# Fitting a minibinder to a hydrogenase maturation protease

The target, a bacterial hydrogenase maturation protease: MSPPTPTLVIGIGHEWRGDDAAALLVARHLREQDCPQVLVREMSGNAADLLNTWQEAAAVMVVDAIHGPAAPGTIYRFDAQSEPLPADLFPACSTHAWGVAEAVALGRILQCLPPTLIIYGIVGQNFGLGTGLSPPVAPAIPEVAQRILKEIEYLKR

The starting design, a 67-residue minibinder: FEKPDPNETPEERAARLERRNKLVRAIMKEVFESSLRRRGLGDPTAEQWAAFDAVQKGREERAARAD

Computed backbone of the complex, before any changes:
């Protein structure tokens, strides 16, 4: 009997842009747990790379820092197969490039979205170059990692 | 991408954004076409182009507001 196929977890961010590092830290948190059912990637999040990468797995979880009216550190979960992402919450790698929301939209047009594609958004506070992780965002990192592990356990059923 | 001059005029801003939009559109057009090609699905249909154009237009509008 073949082992179950691992879930691909993609942390999207930029290490030196404040809270835009949050999802990279989630990915590293999961990698440190050395879970055989989890494959971890860190990416800048441009749409071309996402479209190519997430074809590797049937189940994909993406983590990204988002903007929004909610308090910093708030965690959102979106099922990309069920509904379009609220694009205004998802910054690209920069304001000039296609990012996560556009990758999902393009994957839907191309009919190439993974069968399970879940996006976790962490509301950030400060995205400035050279700033560190904001205090209200820090607790979200282990919390998102734990939600992902629970979701992966559910998928094994 | 080009960074704005602190003394940028509205006309200079519009031109900078248009150059950026053209570059991004060209890159993403190639991504769209090559994705179909790699999967053996041929050229994009008119409906797929209309959907692509809608995504690009929405992105251009969001990028302009964030600028």
């Amino acid at each position: 009997m073949s082992p179950p196929t691992p879930t691909l977890v993609i942390g999207i961010g930029h290490e030196w842009r404040g809270d835009d590092a949050a999802a990279l830290l989630v990915a590293r948190h999961l990698r440190e747990q050395d879970c055989p059912q989890v494959l971890v990637r860190e990416m800048s999040g441009n749409a071309a790379d996402l479209l190519n990468t997430w074809q590797e797995a049937a189940a994909v979880m993406v983590v990204d820092a988002i903007h929004g009216p909610a308090a910093p550190g708030t965690i959102y979960r979106f099922d990309a197969q069920s509904e379009p992402l609220p694009a205004d919450l998802f910054p690209a790698c920069s304001t000039h490039a296609w990012g996560v929301a556009e990758a999902v939209a393009l994957g839907r047009i191309l009919q190439c979205l993974p069968p399970t594609l879940i996006i976790y958004g962490i509301v950030g506070q400060n995205f400035g170059l050279g700033t560190g992780l904001s205090p209200p965002v820090a607790p979200a990192i282990p919390e998102v990692a734990q939600r992902i592990l629970k979701e992966i356990e559910y998928l094994k059923r | 991408f080009e960074k704005p001059d602190p003394n940028e005029t509205p006309e200079e801003r519009a031109a900078r954004l248009e150059r950026r939009n053209k570059l991004v559109r060209a890159i993403m057009k190639e991504v769209f076409e090559s994705s179909l090609r790699r999967r053996g699905l041929g050229d994009p249909t008119a409906e797929q182009w209309a959907a692509f154009d809608a995504v690009q237009k929405g992105r251009e509008e969001r990028a302009a507001r964030a600028d």

The site on the target includes a loop carrying His96 and Trp98, followed by a helix carrying Glu102, Ala105, Leu106, Ile109 and Leu110. Ala48, Asn52, Ala87 and Asp88 lie alongside. The binder meets this surface mainly with two helices.

All structures here are models, and every effect on binding is predicted from them, not measured. Each round makes one swap in the binder and compares the result with the best design so far.

## The second helix, opposite the target's Trp98

Problem: Up, down or flat: where does predicted binding go after Phe52→Trp?

Solution: Far down. Phe52, in the binder's second helix, rests against the target's Trp98. With tryptophan there, no reliable bound arrangement emerges, so there are no new contacts to read. The double ring may be too bulky for the space. Phe52 stays.

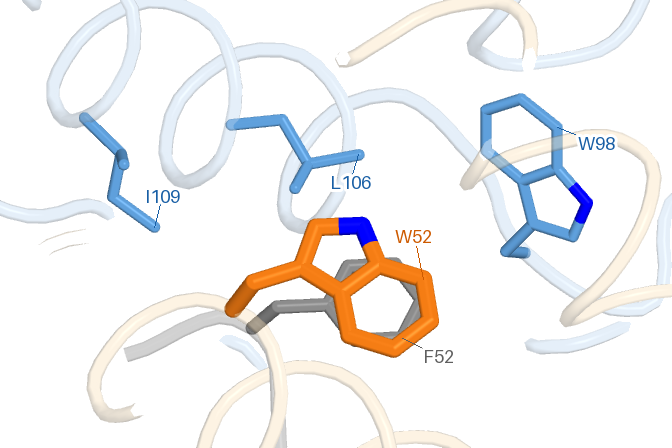
Phe52→Trp near the target's Trp98, Leu106 and Ile109, with the old side chain gray, the new one orange and target residues blue. In every panel, a dashed line is a polar contact in that particular model; the text follows the consensus of the predictions, so the two can differ.

Problem: Could Val55→Ala, one turn along, weaken the modelled interaction?

Solution: Yes, severely. The binder's Val55 nestles among the target's Trp98, Glu102 and Ala105, and the alanine variant cannot be placed with confidence. Removing two methyl groups plausibly leaves a hollow in the middle of the interface. We keep valine.

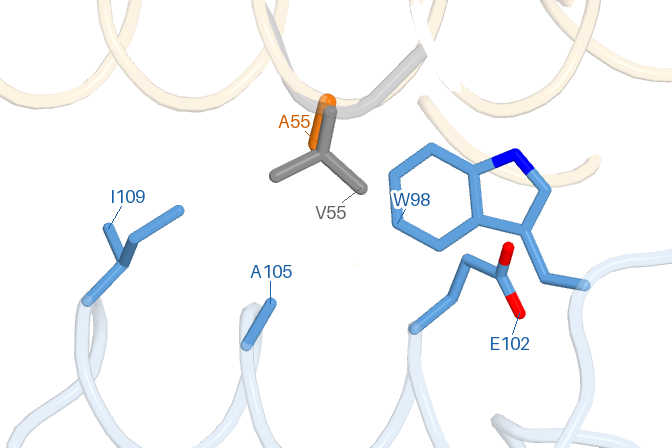
Val55→Ala, overlaid on the earlier design's pose, with the target's Trp98, Glu102, Ala105 and Ile109.

## The first helix

Problem: How would you describe the predicted impact of Phe32→Met?

Solution: Strongly positive. In the binder's first helix, Phe32 touches the target's Leu106, Ile109 and Leu110. Methionine's clear contact is with Leu106 alone, but the binder's Gln48 gains a hydrogen bond to the backbone of target Ile109. Perhaps a flexible, nonpolar chain lets the helices settle better than a rigid ring does. We carry Met32 forward.

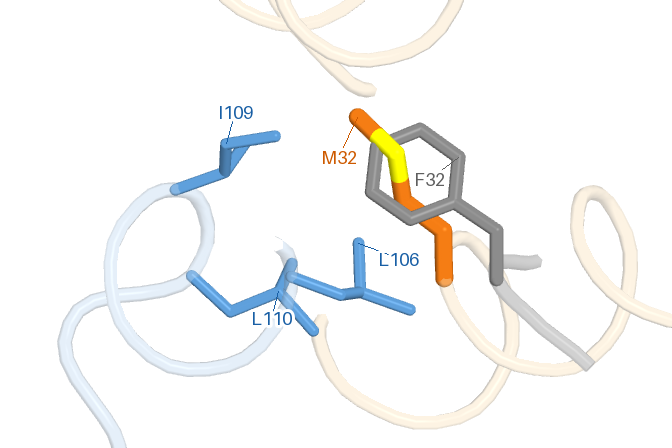
Phe32→Met beside the target's Leu106, Ile109 and Leu110.

Problem: Would the Val31→Lys variant be expected to bind more weakly or more strongly?

Solution: More weakly, most likely. The binder's Val31 only grazes the target's Ala48, Leu51 and Leu106. Lysine lies against Leu51 and hydrogen-bonds to target Asn52, so the contacts alone do not explain the loss. Bringing a charge into nonpolar surroundings may cost more than the bond repays. Val31 remains.

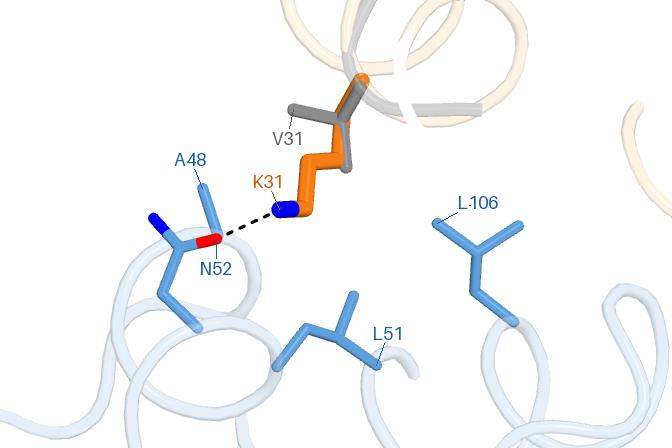
Val31→Lys with the target's Ala48, Leu51, Asn52 and Leu106.

Problem: Does Arg39→Met leave predicted binding intact?

Solution: No, it impairs it. The binder's Arg39 hydrogen-bonds to the backbone of the target's Leu110 and Gln111, where a helix ends and carbonyl groups tend to need partners. Methionine's side chain cannot donate such bonds and merely brushes Leu110 and Cys112, which probably accounts for the decline. We keep arginine.

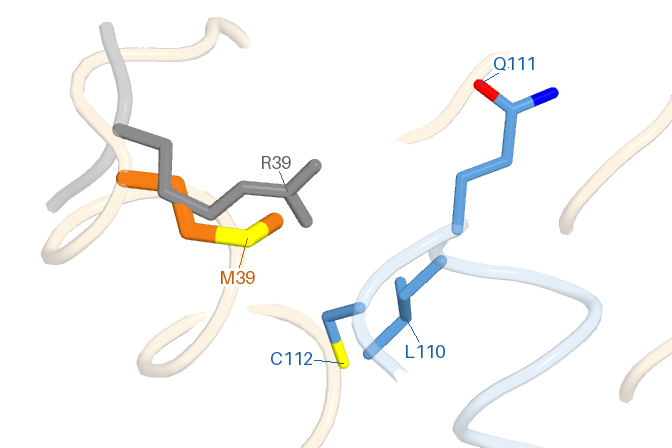
Arg39→Met near the target's Leu110, Gln111 and Cys112.

## The N-terminus and the face toward the target's Ile109

Problem: After Phe1→Met, is computed binding up, down or flat?

Solution: Flat. Phe1, at the tip of the binder's opening loop, leans on the target's His96, while methionine finds no lasting partner. A contact made from a chain end, where mobility is common, seems to count for little. The swap is not kept.

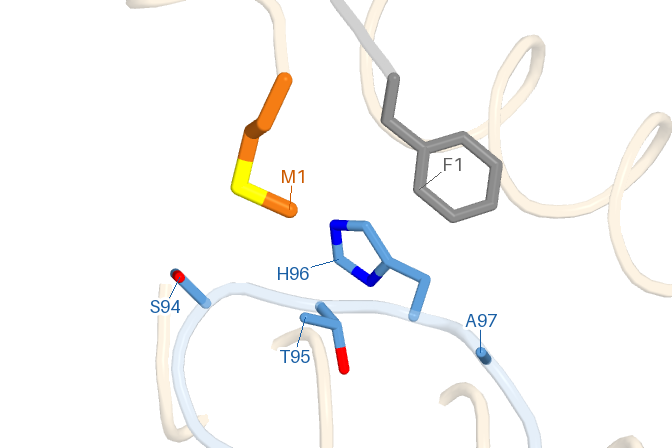
Phe1→Met by the target loop from Ser94 to Ala97.

Problem: Could Ala51→Glu, in the second helix, weaken the predicted interaction?

Solution: Unlikely; it should stay similar. The binder's Ala51 touches the target's Ile109, and glutamate does too. Its nonpolar stem can presumably supply that contact while the charge points toward water. With nothing gained, we stay with alanine.

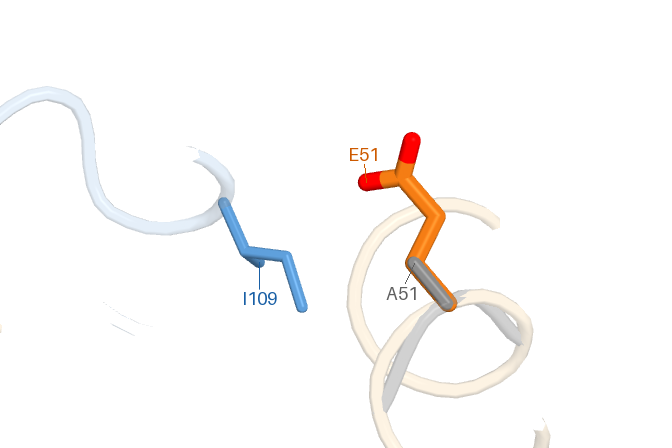
Ala51→Glu next to the target's Ile109.

Problem: What impact would you expect Met32→Tyr to have on binding?

Solution: A heavily negative one, most likely. The binder's Met32 sits against the target's Leu106, whereas the tyrosine variant yields no trustworthy docked model. Both rings tried here fare much worse than methionine, suggesting a cramped spot, and tyrosine also brings a hydroxyl to a greasy patch. Met32 stays.

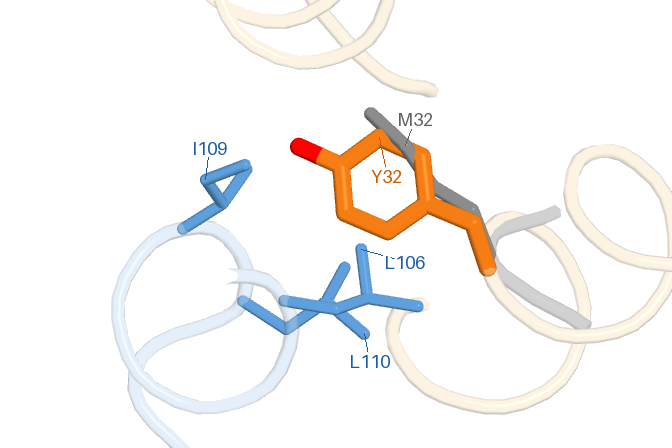
Met32→Tyr, superimposed on the earlier design's pose, with the target's Leu106, Ile109 and Leu110.

## The arginines facing the target's loop and flanks

Problem: Should the Arg59→Trp variant bind more weakly or more strongly in the model?

Solution: Far more strongly. Arg59, in the binder's second helix, hydrogen-bonds to the backbone of the target's Ser94 and Ala97 and lies against Trp98 and Glu102. Tryptophan gives up the Ser94 bond, keeps the one to Ala97, and spreads across Thr95, His96, Ala97, Trp98 and Glu102. Elsewhere, binder Arg20 gains a hydrogen bond to the target's Thr95 backbone, and binder Arg38 gains one to target Gln55.

The likely advantage is that the indole ring covers a broad stretch of loop while still offering an NH donor. Trp59 joins Met32 in the best design so far.

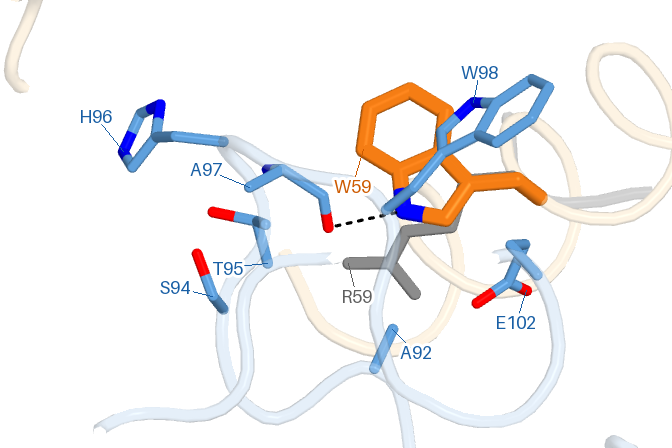
Arg59→Trp with the target's Ala92, Ser94 through Trp98, and Glu102.

Problem: Is binding predicted to remain intact after Arg65→Tyr?

Solution: Yes, essentially untouched. Arg65, near the binder's C-terminus, forms a salt bridge with the target's Asp88, while tyrosine makes no persistent contact. Water competes well for charges at an interface's rim, which may be why the bridge is dispensable. The swap is not adopted.

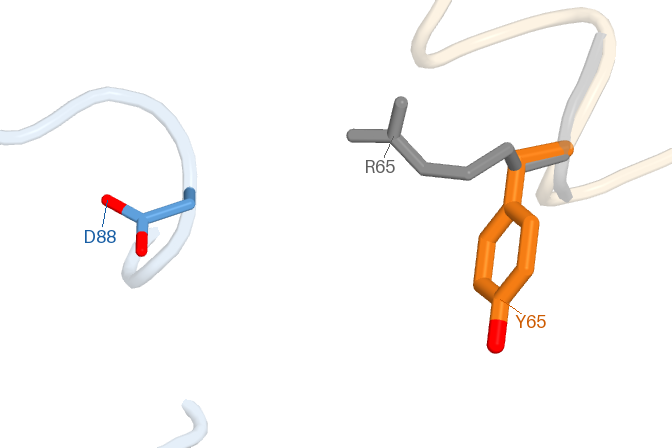
Arg65→Tyr opposite the target's Asp88.

Problem: Up, down or flat: what is the prediction for Arg38→His?

Solution: Flat. Arg38, in the binder's first helix, hydrogen-bonds to the target's Gln55, and the shorter histidine holds no stable contact. That bond therefore seems a minor part of the gain that came with Trp59. We leave Arg38 in place.

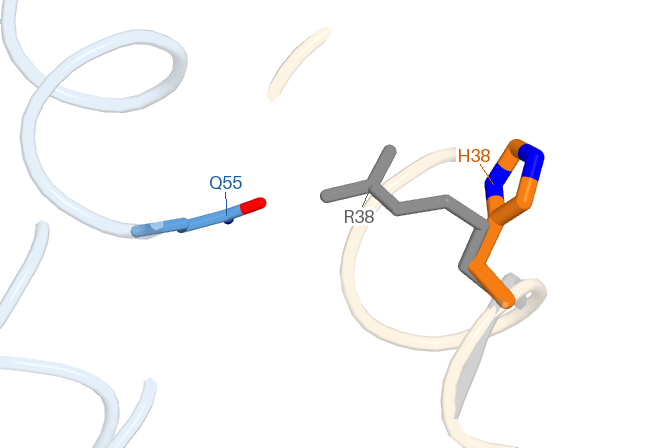
Arg38→His opposite the target's Gln55.

## The middle and edges of the helical face

Problem: Could Val55→Asn weaken the computed interaction?

Solution: Yes, it likely does. The binder's Val55 contacts the target's Trp98, Glu102 and Ala105. Asparagine keeps the first two and hydrogen-bonds to the Glu102 backbone, but loses Ala105, and binder Trp59 loses its contact with target His96. A polar amide seems a poor substitute for nonpolar bulk here. Valine stays.

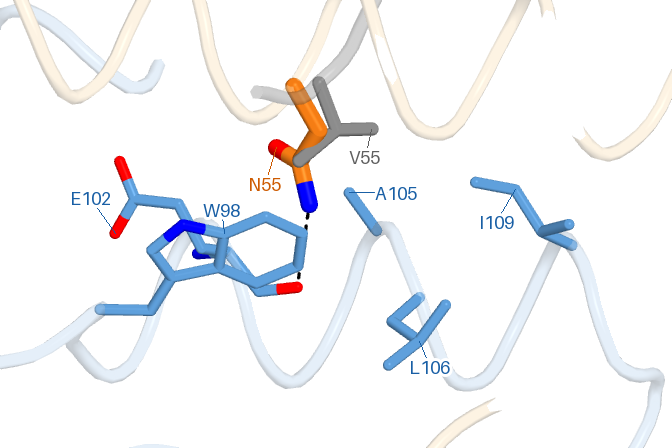
Val55→Asn among the target's Trp98, Glu102, Ala105, Leu106 and Ile109.

Problem: How would you describe the modelled impact of Val55→Ile?

Solution: Negligible, most likely. Isoleucine retains valine's three partners and also reaches the target's Leu106 and Ile109. Binder Val31 picks up target Ala48, but binder Gln48 loses its hydrogen bond to the Ile109 backbone, so gains and losses may cancel. Together with alanine and asparagine, this suggests the position needs a nonpolar side chain of at least valine's size. We keep Val55.

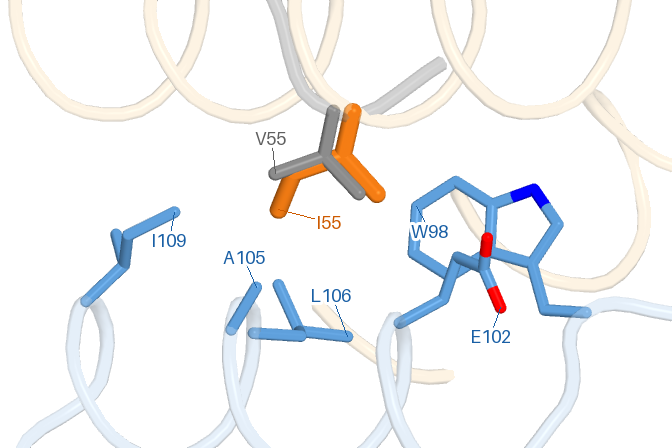
Val55→Ile surrounded by the target's Trp98, Glu102, Ala105, Leu106 and Ile109.

Problem: Would you predict the Arg65→Ala variant to bind more weakly or more strongly?

Solution: Probably neither; it comes out roughly equal. The salt bridge from binder Arg65 to the target's Asp88 disappears, and alanine forms nothing durable in its place. A large ring and a small methyl give the same answer, so this position appears to contribute little. Arg65 stays.

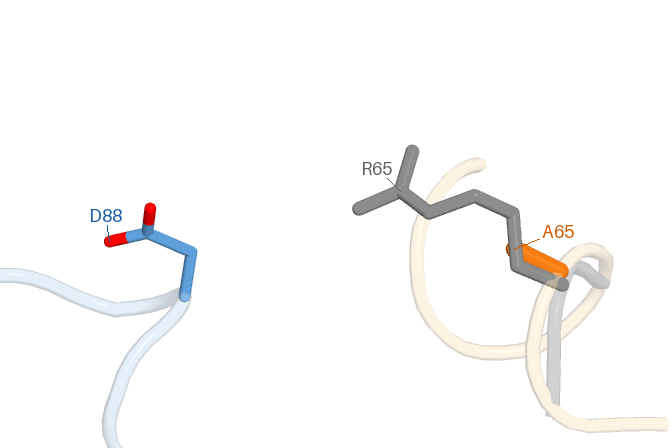
Arg65→Ala across from the target's Asp88.

Problem: Does Arg38→Lys leave the expected binding intact?

Solution: Yes, much as it was. Lysine preserves the positive charge of binder Arg38, but only skims the target's Gln55 where arginine makes a hydrogen bond. As with histidine, the bond appears optional. The best design so far is unchanged.

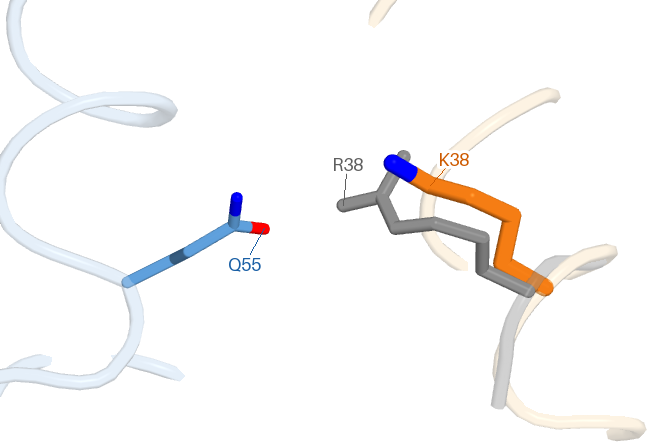
Arg38→Lys near the target's Gln55.

Problem: Does Gln48→Trp send predicted binding up, down or nowhere?

Solution: Sharply down. Gln48, in the binder's second helix, lies against the target's Ile109 and hydrogen-bonds to its backbone. Tryptophan contacts target Leu110 instead, and the whole binder shifts. Its Met32 leaves the target's Leu106 and Leu110 for Ala47, Ala48 and Leu51, and its Arg20 loses the bond to target Thr95.

The isoleucine variant at binder position 55 loses the Gln48 bond without a net penalty, so the likelier problem is that the large ring pushes the binder out of register. We keep glutamine.

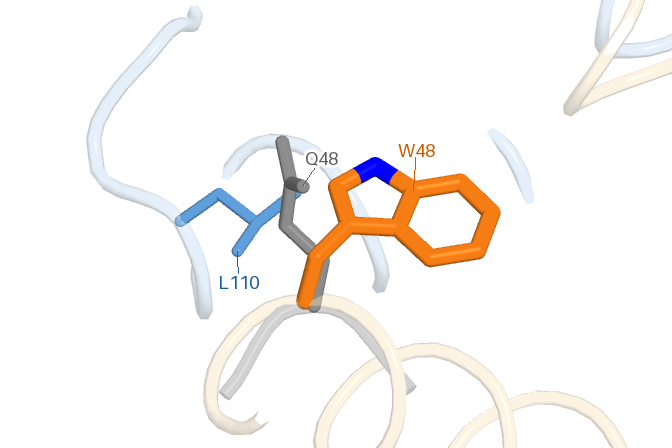
Gln48→Trp by the target's Leu110, with the old binder laid onto the new pose.

Problem: Could Arg62→Lys weaken the predicted interaction?

Solution: Unlikely; it should be about the same. Arg62, in the binder's second helix, hydrogen-bonds to the backbone of the target's Ala87 and Phe90 and forms a salt bridge with Glu102. Lysine reproduces these, losing only the packing against Ala87. Either long, positive side chain seems to serve, and Arg62 stays.

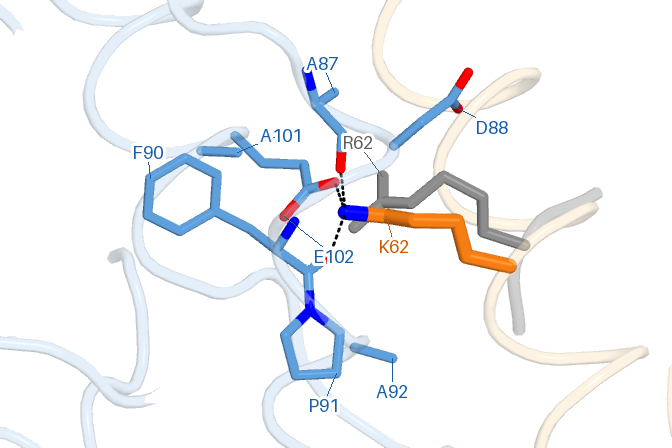
Arg62→Lys with the target's Ala87, Asp88, Phe90, Pro91, Ala92 and Glu102.

## The whole interface

The best design overall carries Phe32→Met and Arg59→Trp. It has a confidently modelled interface and is predicted to bind far better than the start.

Its sequence: FEKPDPNETPEERAARLERRNKLVRAIMKEVMESSLRRRGLGDPTAEQWAAFDAVQKGWEERAARAD

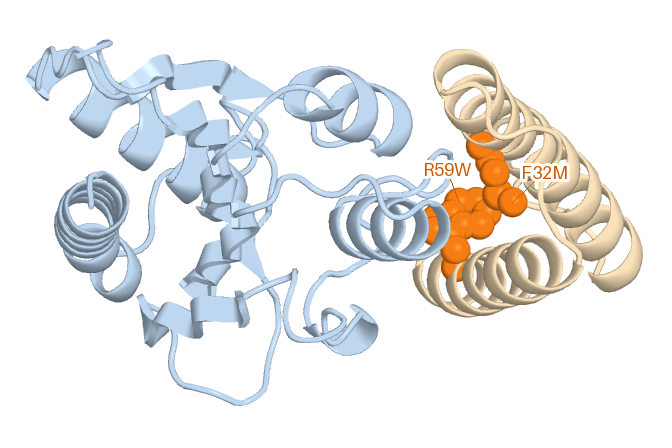
The final complex, with the target pale blue, the binder pale orange and the side chains that differ from the start as orange spheres.

What does this target want from a binder? The predictions favor a closely fitted nonpolar center around the target's Trp98 and the helix that follows it. On the binder, that means phenylalanine at 52, valine or isoleucine at 55, flexible methionine at 32, and tryptophan at 59 to cover the target's loop.

Around that center, they favor side chains that bond to the target's backbone: arginine at binder position 39, glutamine at 48, and arginine or lysine at 62, which also pairs with target Glu102. Binder positions 1, 38, 51 and 65 tolerate the swaps tried.

The predictions argue against aromatic rings at binder position 32, tryptophan at 48 or 52, a smaller or polar residue at 55, lysine at 31, and losing the hydrogen-bond donor at 39. Throughout, they favor side chains that suit the size and polarity of their spot over those that merely add contacts.